Engineer: The target is the sporulation protein YabP from Bacillota: MEEKRPVSARPHQLTARGRRSASVTGVKDVLSFDEQEVMLETELGLLQVKGQEMKVKRVALESGEVDMEGQIDSLVYSDAGHYRKSGESFLKRMLK

The starting nanobody, numbered sequentially along its chain, is: QVQLVETGGGLVQTGGSLRLSCKASGRTFNLLVMGWFRQAPGKERDFVAKIRLFEGITTYADSVKGRFTISRDNASNMVYLLMNNLKPEDTAVYYCAAARSLLKGQTSPEDYDYWGQGTQVTVSS

Backbone model:
């Protein structure tokens, strides 16, 4: 059975503290992460957080919350439409 | 970078129970989903169950719902499949799978990045 993500209960906010942690609300999904990158789908688009020694500390998608740590280098938004329209691995897999 | 090892398979009579275990090792820190697939002789590898490792949210194939339970122990990097009320139709090689991405549906084998070698479950009449 496939799961459907609930709509986030909180508007999107991003709080970064000391370039060492970030708390994000309005998160629809954690798309992937590794030590250099965290990819989130948010109510306001795709959020890419790049850095060093990145870790996802807490994921509470029922409330749309994600906490992360690491030495943050950049936080970049892009349009979800761009992401979905390019349609690489994610959209391709939806058609199965 | 990630190794998955299944244990707990075996021979059991109809109506019996087994518990499969999957140990993940290596660079496991960014795994988001783990699950179980099974393959009977001459058939495709079919989805059984998955669990989202952060949230603990579970999903089951209709054929096993109510009989199978997937669970996790993140501290030990273990995922389990408790199989109750086993039927001959459940006979298959059971494979543990893991993914670094969260994807829609995520019930197809190509949605997963890492696989174990499988453990045989045989349910006799």
């Amino acid at each position: 059975m496939e799961e459907k993500r609930p709509v986030s209960a909180r508007p999107h906010q991003l709080t970064a503290r000391g370039r060492r942690s970030a708390s994000v609300t309005g998160v629809k999904d954690v798309l992937s992460f590794d030590e250099q990158e965290v990819m989130l789908e948010t109510e306001l688009g795709l959020l890419q957080v790049k850095g060093q020694e990145m870790k996802v500390k807490r994921v509470a998608l029922e409330s749309g919350e994600v906490d992360m740590e690491g030495q943050i280098d950049s936080l970049v938004y892009s349009d979800a439409g761009h992401y979905r329209k390019s349609g690489e691995s994610f959209l391709k897999r939806m058609l199965k | 970078q990630v190794q998955l090892v299944e244990t707990g398979g075996g021979l059991v009579q109809t109506g019996g129970s087994l518990r499969l275990s999957c140990k993940a090792s290596g660079r496991t820190f960014n795994l988001l989903v783990m699950g179980w697939f099974r393959q009977a002789p001459g058939k495709e590898r079919d989805f059984v169950a998955k669990i989202r490792l952060f949230e603990g949210i579970t999903t089951y194939a209709d054929s096993v719902k109510g009989r199978f339970t997937i669970s996790r122990d993140n501290a030990s990097n273990m995922v389990y499949l408790l199989m109750n009320n086993l039927k001959p139709e459940d006979t298959a090689v059971y494979y543990c799978a893991a993914a670094r991405s969260l994807l829609k549906g995520q019930t197809s084998p190509e949605d997963y990045d890492y696989w174990g070698q499988g453990t045989q479950v045989t349910v006799s009449s």

Where does it sit?

Analyst: Mainly on target Asp29 to Glu35, with further contacts at Val56, Val59, Leu61 and near both chain ends. All structures and binding effects here are predictions, not experimental findings.

Engineer: The first round is S108G, at a CDR3 serine with no stable target contact. Which binds more tightly, the variant or its parent?

Analyst: The variant, by prediction, so it becomes the parent. Gly108 makes no lasting contact either, but binder Leu103 gains target Met94. Glycine may let the loop settle differently.

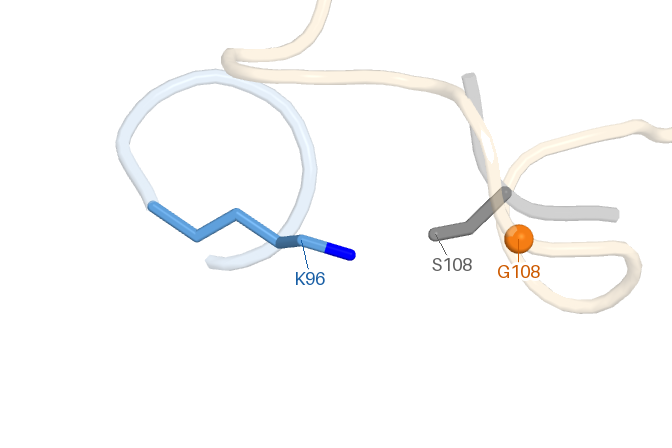
S108G near target Lys96, with the old side chain gray, the new orange and target residues blue. Each close-up shows one of several predicted models, with close polar atoms joined by dashes; the text counts only contacts that most of the models share.

Engineer: Next come N30F and S101H. In CDR1, Asn30 lies against target Phe33 and hydrogen-bonds to its backbone; in CDR3, Ser101 grazes target Leu31, Ser32, Phe90 and Met94. Does the pair compromise binding?

Analyst: Yes, severely in the prediction, and no reliable pose emerges. Either larger side chain might crowd the interface, so the blame is unclear.

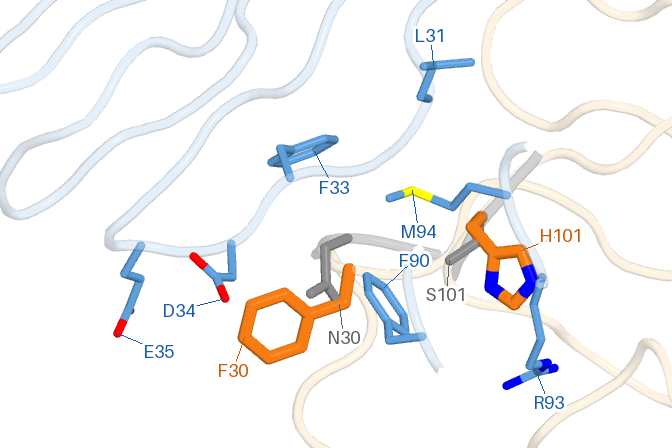
N30F and S101H overlaid on the parent's pose, near target Leu31, Phe33 and Met94.

Engineer: G105P replaces a CDR3 glycine without a steady partner. Does it bind more tightly?

Analyst: No, predicted binding is weaker and the pose uncertain. Proline may restrict a backbone that needs to bend.

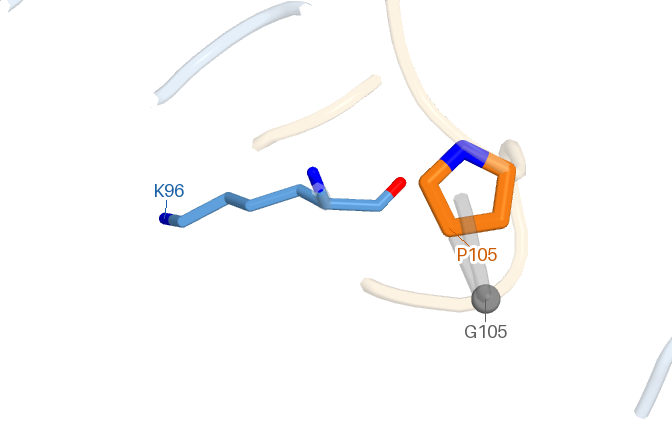
G105P beside target Lys96.

Engineer: Y112L changes a CDR3 tyrosine, also without lasting target contact. Which is tighter, variant or parent?

Analyst: The parent is predicted to be. The variant has no dependable placement, and the contacts don't explain why.

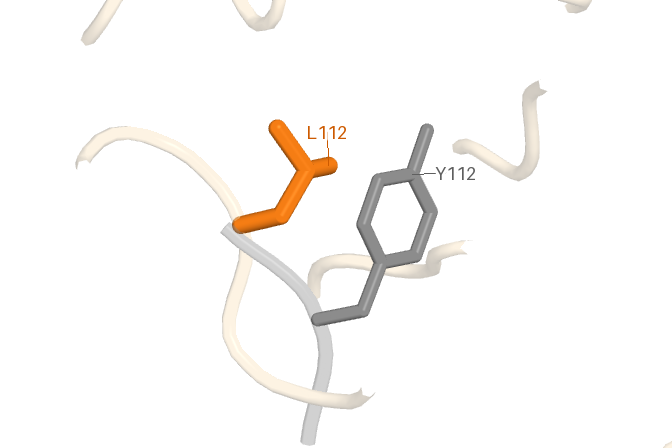
Y112L, with no target residue close enough to draw.

Engineer: S101R and L102I replace that grazing serine and CDR3's Leu102, which rests on target Asp29 and shares a backbone hydrogen bond with Leu31. Does binding suffer?

Analyst: Yes, modelled binding falls sharply, with no clear pose. Arginine may be too large there, but neither change is isolated.

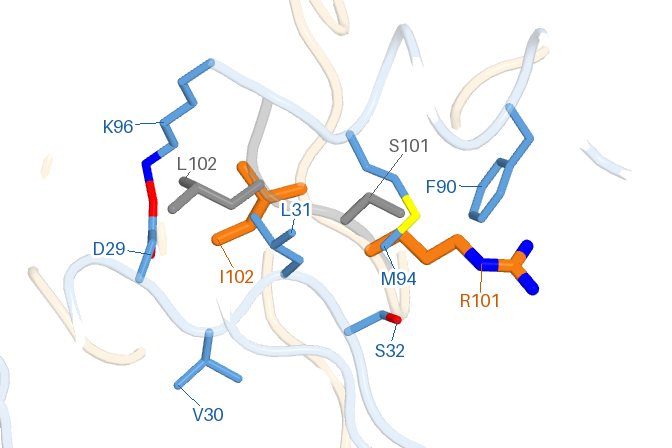
S101R and L102I near target Asp29, Leu31 and Met94.

Engineer: Does L102T, at that same leucine, bind more tightly than the parent?

Analyst: Yes, it is predicted to, and it carries forward. In a shifted pose, Thr102 keeps the bond to target Leu31 and adds hydrogen bonds to Asp29 and the Val30 backbone. Binder Ser101 and Leu103 also engage target Leu31, though Leu103 leaves target Arg93. A small, branched side chain with a hydroxyl seems to suit this exposed strand.

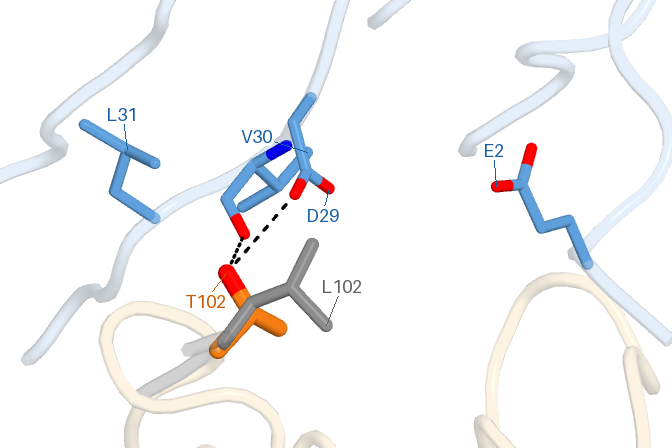
L102T with target Asp29, Val30 and Leu31.

Engineer: L32K changes the CDR1 leucine now touching target Val30, Ser32 and Phe33. Which version binds better?

Analyst: The parent, by a wide computed margin. The variant finds no convincing pose, plausibly because lysine brings charge into a largely nonpolar contact.

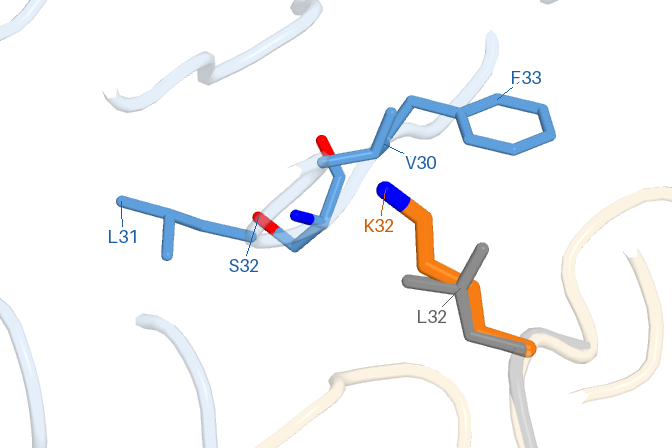
L32K overlaid on the parent's pose, with target Val30 through Phe33.

Engineer: N30Y replaces the asparagine bonded to target Phe33's backbone. Tell me if that compromises binding.

Analyst: Yes, the expected loss is large, and the placement is unresolved. Both aromatic replacements here accompany steep losses, suggesting that a compact hydrogen-bonding side chain fits better.

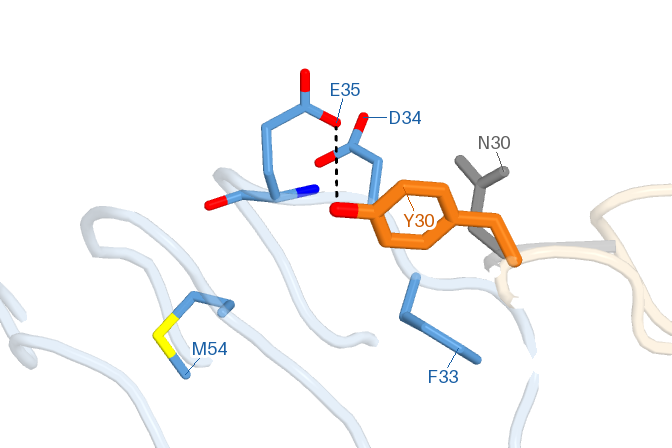
N30Y near target Phe33, Asp34, Glu35 and Met54.

Engineer: F54W enlarges a CDR2 ring lying on target Phe33, Val56 and Val59. Is binding tighter?

Analyst: Yes, by prediction, and it joins the parent. The pose moves, and Trp54 spans target Val56, Lys57, Arg58 and Val59, leaving Phe33. Binder Leu103 regains target Arg93, while some other contacts lapse. The broader ring probably helps by covering more of the strand.

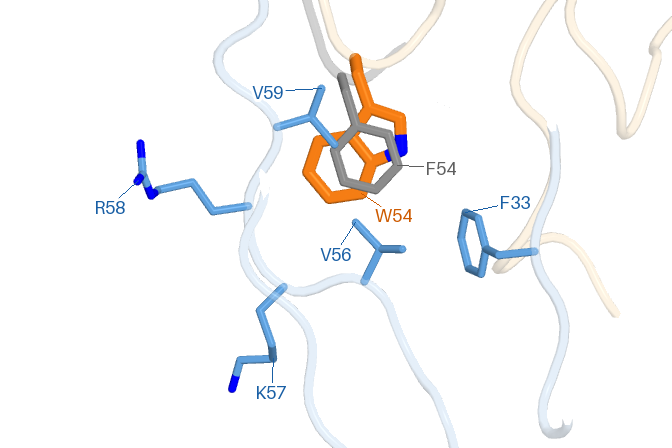
F54W with target Phe33 and Val56 through Val59.

Engineer: D111M replaces the CDR3 aspartate salt-bridged to target Arg93. Which holds more tightly, variant or parent?

Analyst: The prediction strongly favors the parent. In a shifted pose, Met111 only brushes target Met94, and binder Leu103 loses target Arg93. Removing the negative charge may be the cost.

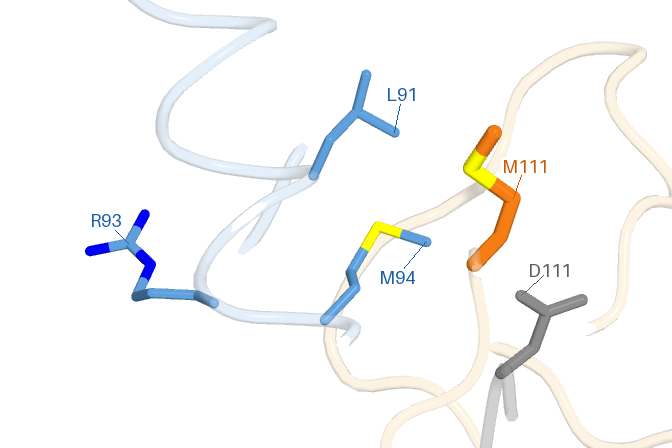
D111M near target Leu91, Arg93 and Met94.

Engineer: Now T102I with K104R, both in CDR3. Thr102 hydrogen-bonds to target Asp29, Val30 and Leu31; Lys104 lies against target Leu95 and Lys96, bonding to their backbones. Is binding compromised?

Analyst: It isn't; predicted binding strengthens greatly, and both changes stay. Ile102 pairs backbones with target Val30 and nestles against Val30 and Leu61. Arg104 forms salt bridges with target Asp29 and Glu41. As the pose shifts, binder Asn30 moves its hydrogen bonding to the backbones of target Met54 and Val56, and binder Phe29 trades target Phe33 and Asp34 for Lys55. Nonpolar packing and charge pairing may both contribute, but this round cannot separate them.

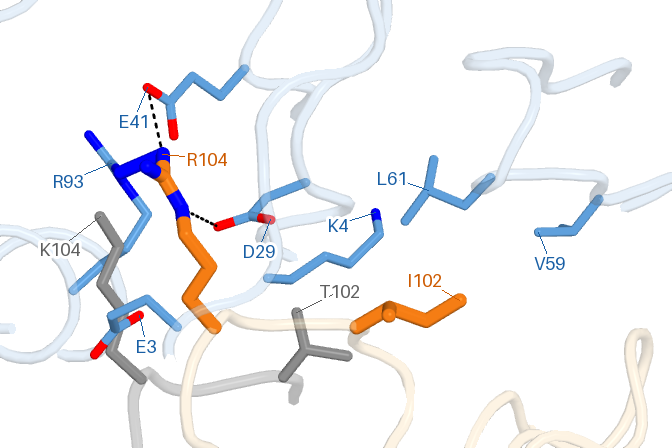
T102I and K104R with target Asp29, Glu41, Val59 and Leu61.

Engineer: Binder Asp111 now has no steady target partner. Does D111Y bind more tightly than this parent?

Analyst: No, computed binding is much weaker. Tyr111 just skims target Lys96, and CDR1 slides from target Met54 and Val56 back toward Phe33. The aspartate may support the pose indirectly.

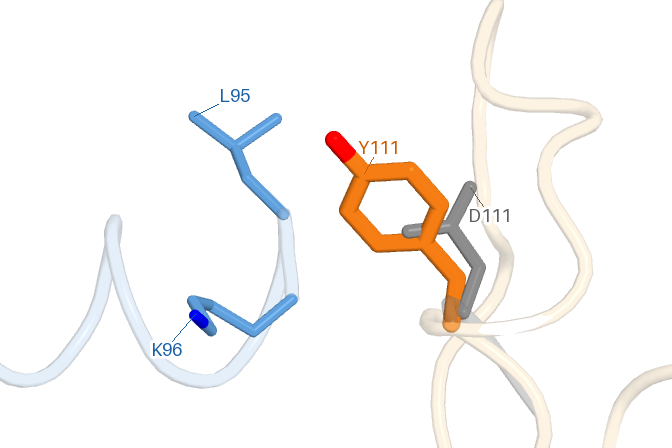
D111Y near target Leu95 and Lys96, with the parent overlaid on the new pose.

Engineer: F29L replaces the CDR1 ring against target Glu35 and Lys55. Which version is tighter?

Analyst: The parent, by far, in the prediction. The variant lacks a trustworthy pose. Leucine may not cover those side chains' carbon portions as a flat ring does.

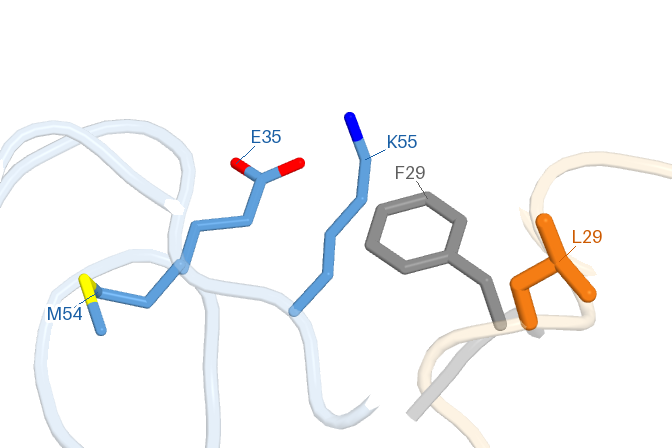
F29L with target Glu35, Met54 and Lys55.

Engineer: I102L restores leucine where isoleucine touches target Val30 and Leu61. Does that hurt?

Analyst: Yes, predicted binding drops steeply. Leu102 rests on target Asp29 and Leu31, and its backbone bond returns to Leu31. Isoleucine therefore matters in this parent. Like threonine, it branches next to the backbone, which may favor the extended shape needed for strand pairing.

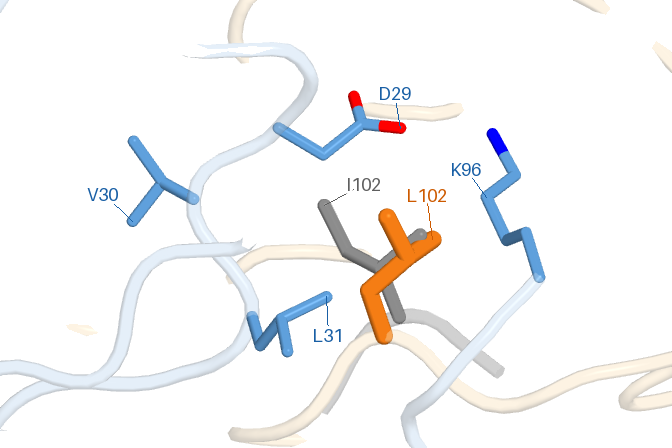
I102L near target Asp29, Val30 and Leu31, with the parent overlaid on the new pose.

Engineer: D111N swaps the aspartate, still without a stable target contact, for its neutral amide. Is binding tighter?

Analyst: No, it is modelled as far weaker. Asn111 finds no partner either, and binder Arg52 loses its salt bridge to target Glu62. Since even this close mimic loses, the charge probably matters, though direct contacts don't explain how.

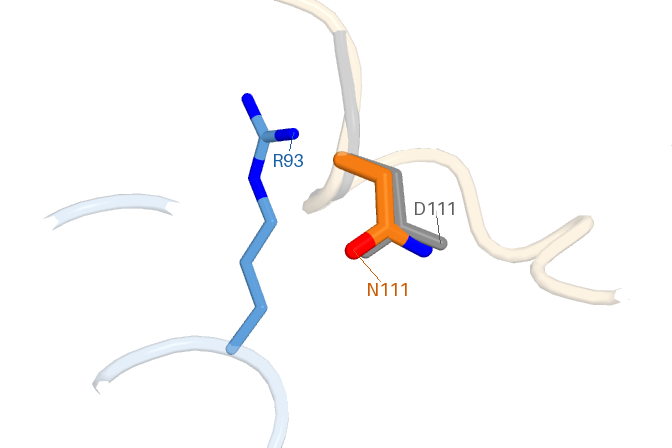
D111N near target Arg93, with the parent overlaid on the new pose.

Engineer: L32Q changes the CDR1 leucine now lying on target Val30 and Val56. Which binds more tightly?

Analyst: The parent, by a large predicted margin. The variant cannot be placed with confidence. Like lysine, glutamine is probably too polar for this patch.

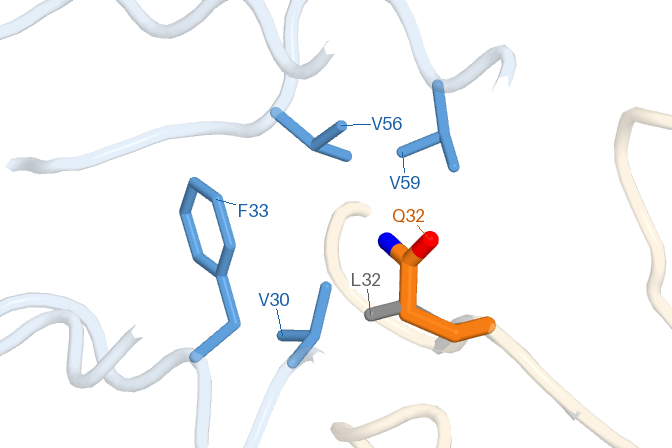
L32Q overlaid on the parent's pose, with target Val30, Phe33, Val56 and Val59.

Engineer: Which design comes out best overall?

Analyst: The one carrying F54W, L102I, K104R and S108G, predicted to bind far better than the start: QVQLVETGGGLVQTGGSLRLSCKASGRTFNLLVMGWFRQAPGKERDFVAKIRLWEGITTYADSVKGRFTISRDNASNMVYLLMNNLKPEDTAVYYCAAARSILRGQTGPEDYDYWGQGTQVTVSS

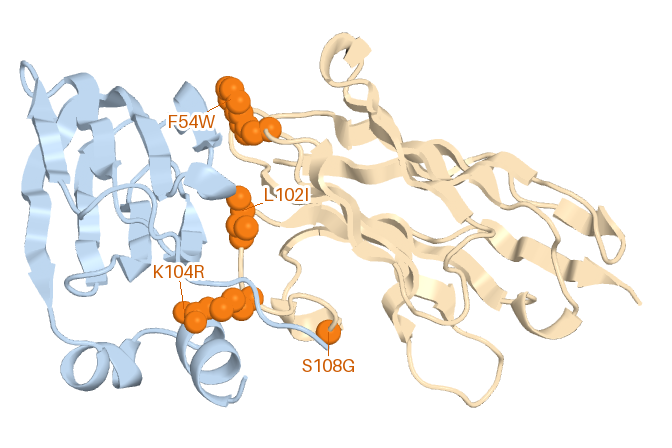
The final complex, with the target pale blue, the binder pale orange and side chains differing from the start as orange spheres.

Engineer: What does this target want from a binder?

Analyst: The predictions favor nonpolar cover for target Val30, Val56, Val59 and Leu61, supplied by binder Leu32, a broad Trp54 and a branched Ile102. They also favor hydrogen bonds to the target's backbone, from compact Asn30 and the backbones of Arg100 and Ile102, plus an aromatic ring at binder position 29.

Around these contacts, binder arginines meet target acids: Arg27 with Glu35, Arg52 with Glu62, Arg100 with Asp34, and Arg104 with Asp29 and Glu41.

On the binder, the predictions disfavor polar residues at 32, aromatic rings at 30, leucine at 102 and, less certainly, bulk at 101. They favor keeping Gly105, Gly108, Asp111 and Tyr112, even though none holds the target directly.